A nanobody against guinea pig eosinophil granule major basic protein 1

A tyrosine near the N-terminus of guinea pig eosinophil granule major basic protein 1 marked this site, where its strand lay beside a helix. The effects described here come from modelled structures and computed outcomes, plausible but never measured.

Target: TRGYVMVGSARTFNEAQWVCQRCYRGNLASIHSFAFNYQVQCTSAGLNVAQVWIGGQLRGKGRCRRFVWVDRTVWNFAYWARGQPWGGRQRGRCVTLCARGGHWRRSHCGKRRPFVCTY

Starting nanobody: EVQLVESGGGLVQAGGSLRLSCAASGFTFSNQQFTWYRQAPGKEREWVAAILRSGRKNYADSVKGRFTISRDNSKNTVYLQMNSLKPEDTAVYYCNVNVFYSDGTVKPYWGQGTQVTVSS

Computed backbone of the complex, before any changes:
């Protein structure tokens, strides 16, 4: 079973991934089940933070855009908020999980947020 | 060392009741989040009931009205009261804690599980 840690200090997406890799020998978390999604939601709520980075990114261009996990596991589960993930031009290409509800949103990767590593 | 030890599992007839206990040590018990999970053979692990840091209790739809999660801070113990048990409740039940550390990190810990078997 893979371990995980929620890190409450805020980082950009790329900085968060670097911390996960270097400090925990892992990655920003991929989520493949409601059970794990619930764990991340609850830990986020317990830290009193609104959104945390998870390891999803939108990659590619135009009609070839697809979501990937930075840990290279299969994209086989999603829990998008209403109106996500498609739509407006400035939604960003990185993925957050909302503490309220556990739903996912796109966000600009340069925003600083707490984050979840798996290892 | 964080330890969680589940007990109270066993064999019970459908319609019966069991009370699971999760004795905790190695961390400050108050203000942590506890969740009971279960896993039947060949199935994915699923959450069952949670006590959040706020004290709010949440239940999976499949157990609402039948199961009650509670805790006793004086005994560092979390309970799952399971009433009106069904064969579908047969699983290994795991106690989980998410420990909130002062440095702002949160880490999960798990017990070894206790078997619950509900016969028809």
């Amino acid at each position: 079973t893979r371990g995980y840690v929620m890190v409450g200090s805020a980082r950009t997406f790329n900085e968060a991934q670097w911390v996960c890799q270097r400090c925990y020998r892992g990655n920003l978390a991929s989520i493949h089940s409601f059970a794990f999604n619930y764990q991340v939601q609850c830990t986020s709520a317990g830290l009193n933070v609104a959104q945390v980075w998870i390891g999803g990114q939108l990659r590619g261009k135009g009609r070839c855009r697809r979501f990937v996990w930075v840990d290279r596991t299969v994209w086989n589960f999603a829990y998008w908020a209403r109106g996500q993930p498609w739509g407006g031009r400035q939604r960003g290409r990185c993925v957050t999980l909302c503490a309220r509800g556990g739903h996912w949103r796109r966000s600009h990767c340069g925003k600083r947020r707490p984050f979840v590593c798996t290892y | 060392e964080v330890q969680l030890v589940e007990s109270g599992g066993g064999l019970v007839q459908a319609g019966g009741s069991l009370r699971l206990s999760c004795a905790a040590s190695g961390f400050t018990f108050s203000n942590q989040q506890f969740t009971w999970y279960r896993q039947a053979p060949g199935k994915e692990r699923e959450w069952v009931a949670a006590i959040l840091r706020s004290g709010r209790k949440n239940y999976a739809d499949s157990v609402k009205g039948r199961f009650t999660i509670s805790r006793d801070n004086s005994k560092n113990t979390v309970y799952l009261q399971m009433n009106s048990l069904k064969p579908e409740d047969t699983a290994v039940y795991y106690c989980n804690v998410n420990v909130f550390y002062s440095d702002g990190t949160v880490k999960p810990y798990w017990g070894q599980g206790t078997q619950v078997t509900v016969s028809s």

Numbering is sequential along each chain, with no antibody scheme applied. The binder's CDR3 ran along the target's strand from that tyrosine, Tyr4, to Gly8, and reached Thr43, Gly46 and Leu47 on the helix. CDR1, CDR2 and the framework covered more of the helix, at Tyr38, Gln39 and Cys42. Each variant was compared with the baseline, the best design up to that point.

In the model, Arg56Lys/Lys57Thr appeared to be neutral for binding. Neither CDR2 position had a lasting contact with the target before or after, which probably explained the tolerance. The starting design remained the baseline.

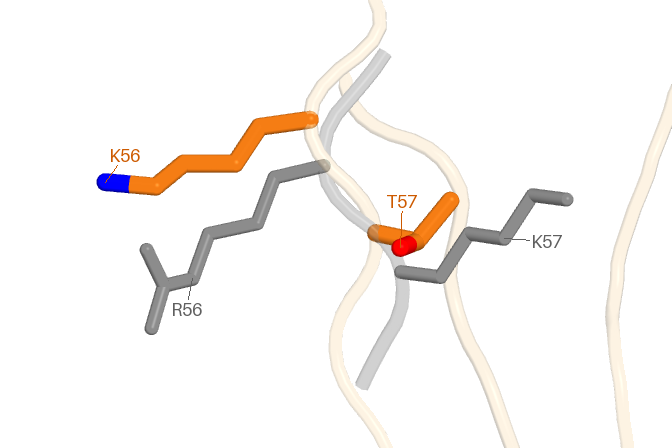
Arg56Lys/Lys57Thr, with no target residue near enough to draw; close-ups show old side chains in gray, new ones in orange and target residues in blue. Dashes in these pictures mark polar contacts in a single prediction; only those that persist from model to model count as bonds in the text.

When introduced into this binder, Lys107Asn/Pro108Val was predicted to impair binding severely. In CDR3, Lys107 had rested against the target's Val5, whereas the shorter, polar asparagine only grazed Tyr4 and Val5. Val108 kept proline's contact with Tyr4 and added Gln39. Elsewhere, the binder's Gln33 gained a hydrogen bond to the Cys42 backbone, but its Tyr37 left Gln39 and its Asn98 lost a hydrogen bond to Tyr4.

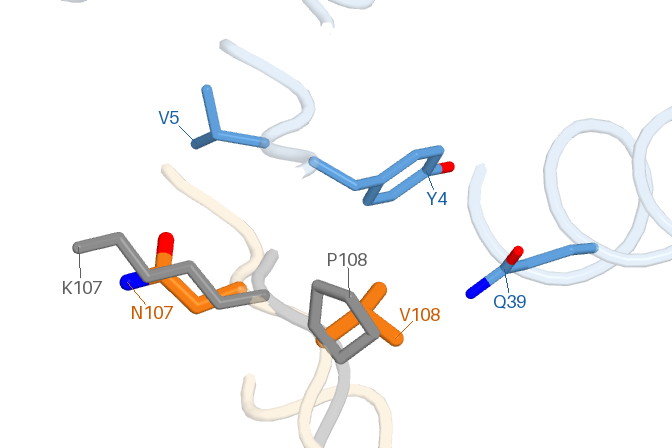
Lys107Asn/Pro108Val beside the target's Tyr4, Val5 and Gln39.

For Leu52Glu/Arg53Leu, the computed effect on binding was strongly unfavorable. In CDR2, Leu52 had covered the target's Cys42, while Arg53 lay against Gly46 and hydrogen-bonded to its backbone. The variant could not be placed reliably. Putting a charge on a nonpolar contact and removing a hydrogen-bond donor were both plausible causes.

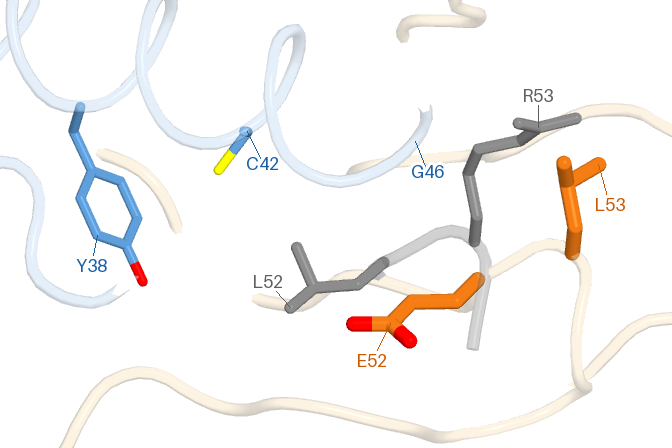
Leu52Glu/Arg53Leu with the target's Tyr38, Cys42 and Gly46.

Asn96Leu/Phe100Trp/Gly104His tended to worsen predicted binding greatly. Among these CDR3 residues, Asn96 had only brushed the target's Gln39, Phe100 had lain across Thr43, Gly46 and Leu47, and Gly104 had shared a backbone hydrogen bond with Gly8. No dependable complex emerged. The larger ring or the side chain added at the glycine may have crowded the interface.

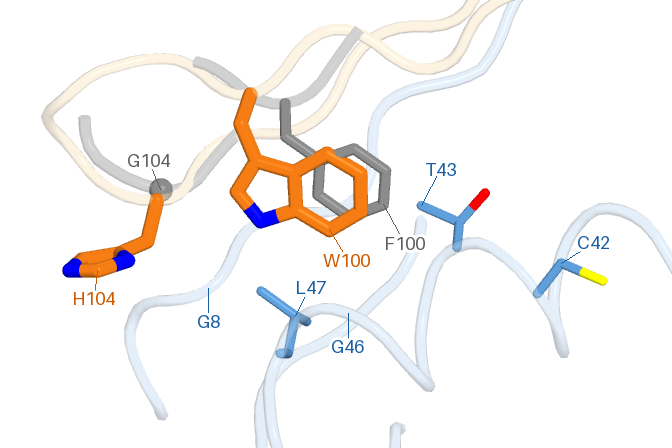
Phe100Trp and Gly104His near the target's Gly8, Thr43, Gly46 and Leu47.

By the predictions, Phe100Met/Val106Leu appeared to compromise binding badly. Val106 had done two jobs, pairing its backbone with the target's Met6 and fitting its side chain among Met6, Thr43 and Leu47. The model found no convincing arrangement for the variant. Both replacements were hydrophobic, which suggested that shape mattered here too: methionine lacks a flat ring, and leucine is longer than valine and less suited to a strand.

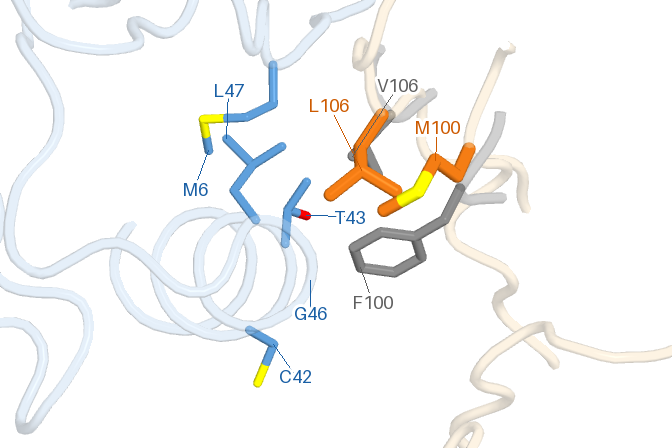
Phe100Met/Val106Leu with the target's Met6, Thr43, Gly46 and Leu47.

Once introduced, Arg53Tyr/Asn98Thr/Phe100Leu greatly impaired modelled binding. Tyr53 still lay against the target's Gly46 but lacked arginine's hydrogen bond. Asn98 had bonded to Tyr4 and leaned on Thr43, while threonine only skimmed Gln39 and Thr43. Leu100 retained just Leu47 from phenylalanine's footprint. The binder also lost its Gly104 bond to Gly8 and its Val106 side-chain contact with Met6, so CDR3 seemed to have loosened from both helix and strand.

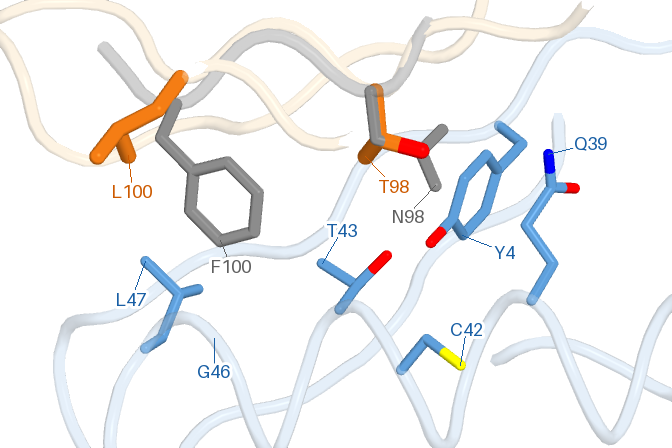
Asn98Thr and Phe100Leu with the target's Tyr4, Gln39, Thr43, Gly46 and Leu47.

The predicted effect of Asn96His/Phe100Lys/Pro108Gly was highly unfavorable for binding, and the variant's position on the target was uncertain. Lysine brought a charge where the ring had covered the target's Leu47, and glycine removed the proline that had met Tyr4. Either could have been costly, and the share of His96, replacing a marginal Gln39 contact, was unknown.

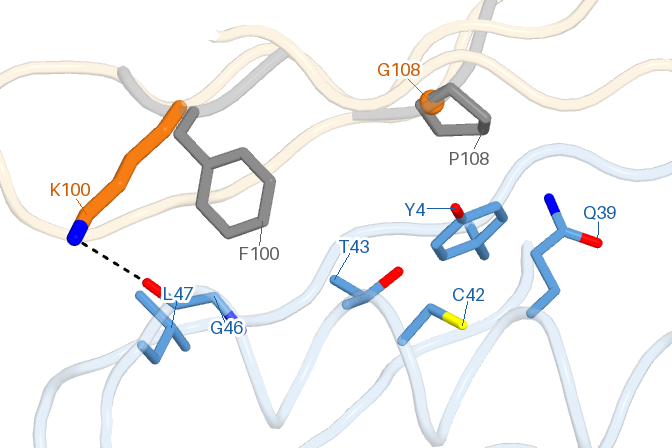
Phe100Lys and Pro108Gly near the target's Tyr4, Gln39, Thr43 and Leu47.

Asn98Ala/Lys107Leu/Pro108Ser tended to improve predicted binding. Ala98 gave up asparagine's hydrogen bond to the target's Tyr4 and only grazed Tyr4 and Thr43, while Leu107 kept the Val5 contact with a wholly nonpolar side chain. Ser108 stayed against Tyr4, formed a backbone hydrogen bond with it and also bonded to Gln39. Unlike proline, serine has a backbone NH and a hydroxyl, a plausible source of the gain, although no substitution was tested alone. This variant became the baseline.

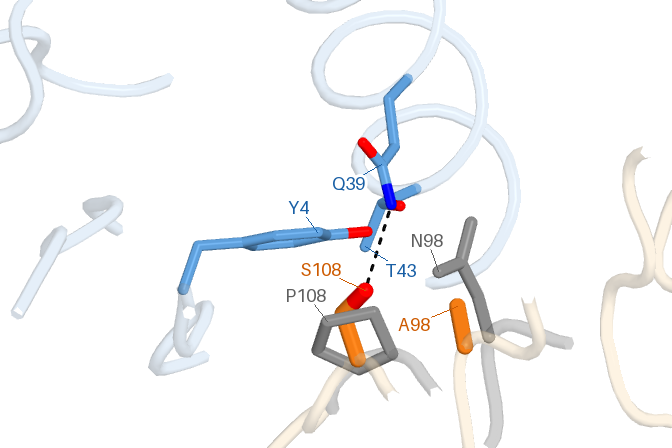
Asn98Ala and Pro108Ser with the target's Tyr4, Gln39 and Thr43.

In the model, Ala98Gly/Gly104Tyr appeared to weaken binding sharply, leaving no trustworthy complex. Ala98 had made only light contact, though glycine could have made the loop more flexible. Tyr104, like histidine earlier, placed a ring where the binder's backbone had met the target's Gly8, perhaps disturbing a bend that suited glycine.

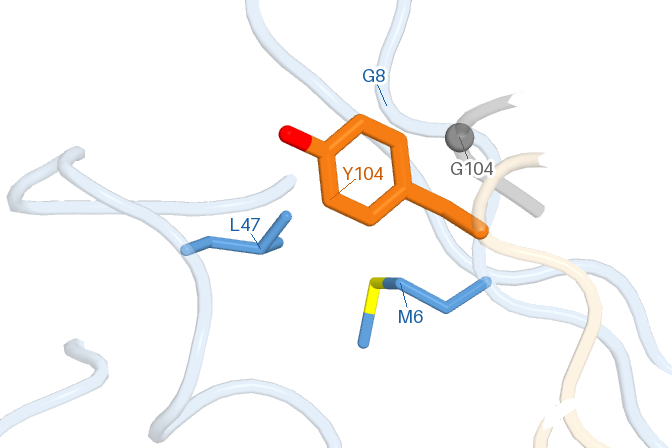
Gly104Tyr beside the target's Met6, Gly8 and Leu47.

When made in this binder, Gln33Trp/Asn58Met was expected to impair binding severely. In the baseline, Gln33 of CDR1 touched the target's Cys42 and hydrogen-bonded to Thr43, while Asn58 of CDR2 bonded to Tyr38. The variant had no reliable placement. Tryptophan may have been too bulky against the helix, and methionine was a poor substitute for a hydrogen-bonding amide.

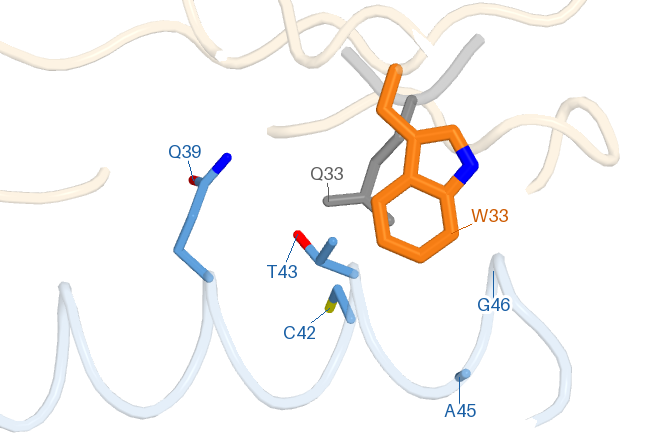
Gln33Trp with the target's Gln39, Cys42, Thr43 and Gly46.

For Phe100Ile/Leu107Val, the modelled effect on binding was strongly unfavorable, and no credible complex formed. Isoleucine may have been unable to span the target's Thr43, Gly46 and Leu47 as the ring had. Valine was also shorter than the lysine and leucine that had each reached the target's Val5.

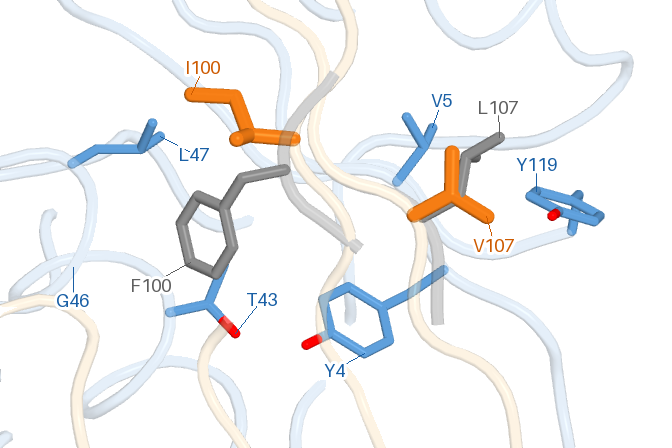
Phe100Ile/Leu107Val with the target's Tyr4, Val5, Thr43, Gly46 and Leu47.

Gln33Asn/Asn58Phe/Ser108Ile tended to worsen computed binding by a wide margin, and the model could not settle on a placement. Asparagine shortened the side chain that had reached the target's Cys42 and Thr43. Phenylalanine and isoleucine lacked the polar groups for bonding to Tyr38 and Gln39, respectively. Any of these losses could have contributed.

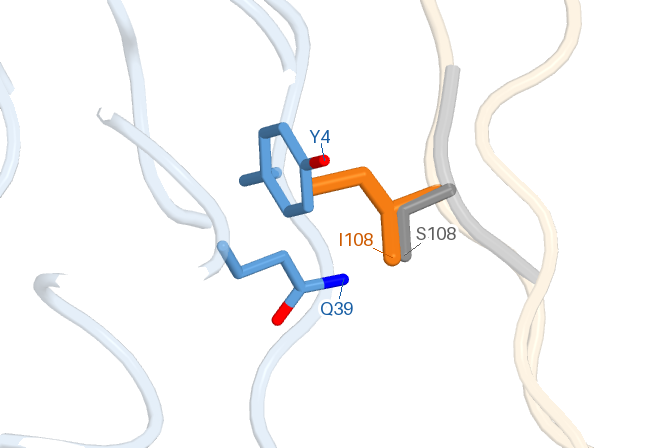
Ser108Ile beside the target's Tyr4 and Gln39, with the variant laid onto the baseline's pose.

By the predictions, Asn58His/Ser108Pro appeared to compromise binding. His58 only brushed the target's Tyr38, losing the hydrogen bond. The restored proline still touched Tyr4 but made neither serine's backbone bond to it nor the bond to Gln39. The binder's Asn96 also lost a bond to Gln39, while its Thr105 settled against Val5. The result supported a role for serine without separating it from the change at position 58.

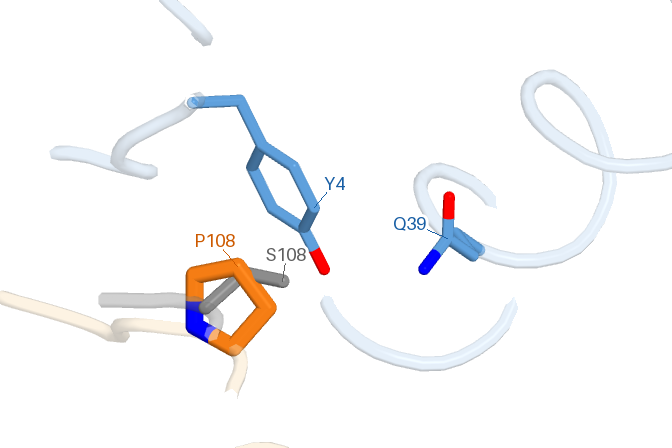
Ser108Pro with the target's Tyr4 and Gln39.

When introduced, Asn58Asp/Thr105Ile improved predicted binding to the target. Aspartate, close to asparagine in shape, preserved the hydrogen bond to the target's Tyr38, and its charge may have suited so basic a protein. Thr105 had only skimmed Val5, Met6 and Tyr24, whereas isoleucine made a nonpolar contact with Val7. The binder's Gln33 also gained a bond to the Thr43 backbone. Both substitutions were carried into the new baseline.

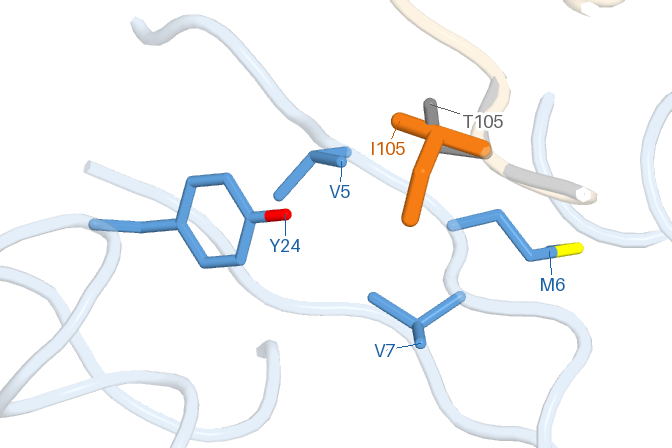
Thr105Ile beside the target's Val5, Met6, Val7 and Tyr24.

The computed effect of Gly104Ser/Ile105Thr/Val106Asp on binding was very unfavorable. The original residues had held the target's strand at Gly8, Val7 and Met6. The variant adopted a different pose, in which Ser104 and Asp106 had no lasting contacts and Thr105 merely grazed Arg65. Threonine had been tolerated before, so suspicion fell on the lost glycine and on aspartate, which would have been costly to bury between Met6 and Leu47.

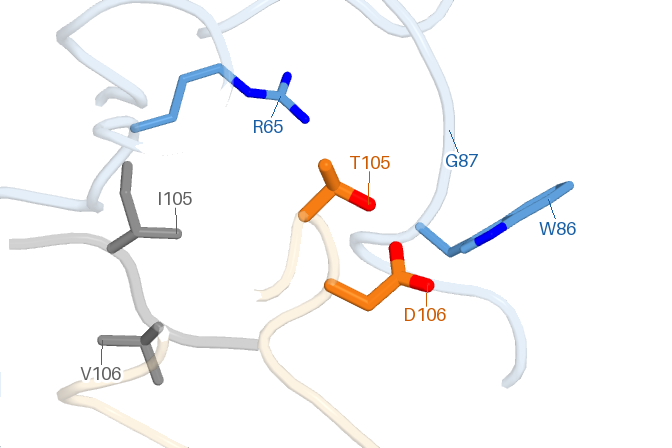
Ile105Thr and Val106Asp near the target's Arg65, Trp86 and Gly87, with the baseline laid onto the variant's pose.

Gln32Asn/Lys57Leu tended to improve modelled binding. Neither position, in CDR1 and CDR2, touched the target consistently before or after. The binder also lost hydrogen bonds from Gln33 to Thr43 and from Tyr37 to Gln39, so the contacts did not explain the gain. This variant became the baseline.

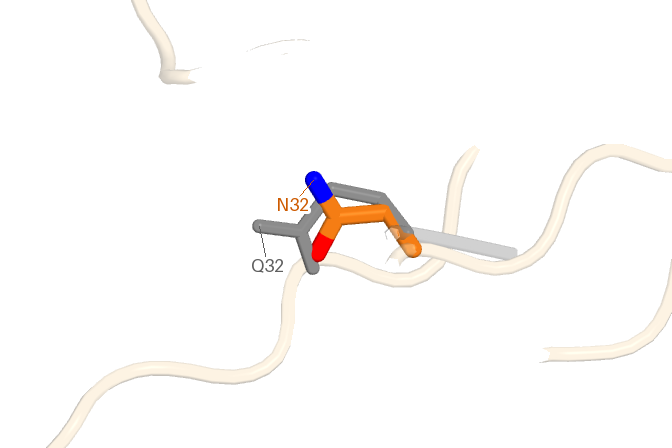
Gln32Asn, with no target residue near enough to draw.

That baseline was the best design overall, with a confidently modelled interface and much better predicted binding than the start. It carried Gln32Asn/Lys57Leu/Asn58Asp/Asn98Ala/Thr105Ile/Lys107Leu/Pro108Ser.

Final nanobody: EVQLVESGGGLVQAGGSLRLSCAASGFTFSNNQFTWYRQAPGKEREWVAAILRSGRLDYADSVKGRFTISRDNSKNTVYLQMNSLKPEDTAVYYCNVAVFYSDGIVLSYWGQGTQVTVSS

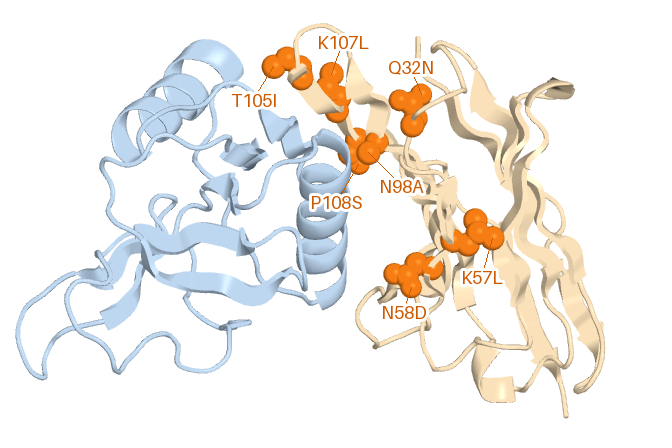
The final complex, with the target in pale blue, the binder in pale orange and side chains that differ from the start as orange spheres.

Along the target's strand, the predictions favored a CDR3 that combined backbone pairing with fitted nonpolar side chains: Gly104 at Gly8, Ile105 on Val7, Val106 between Met6 and the helix, and Leu107 on Val5. Beside these they favored a small polar Ser108, touching Tyr4 and bonding to Gln39, and accepted a small Ala98.

On the helix, they favored the binder's Phe100 across Thr43, Gly46 and Leu47, Arg53 at the Gly46 backbone, Leu52 and Gln33 on Cys42, and a short hydrogen-bonding residue such as Asp58 at Tyr38. The binder's Trp47 and Ala50 on Tyr38, and Tyr37 and Trp110 on Gln39, were never varied.

The predictions argued against replacing Phe100, Gly104 or Val106, placing charge on the nonpolar contacts, or putting bulky residues at binder positions 33 and 58. Every variant combined substitutions, so these preferences for individual positions remained inferences.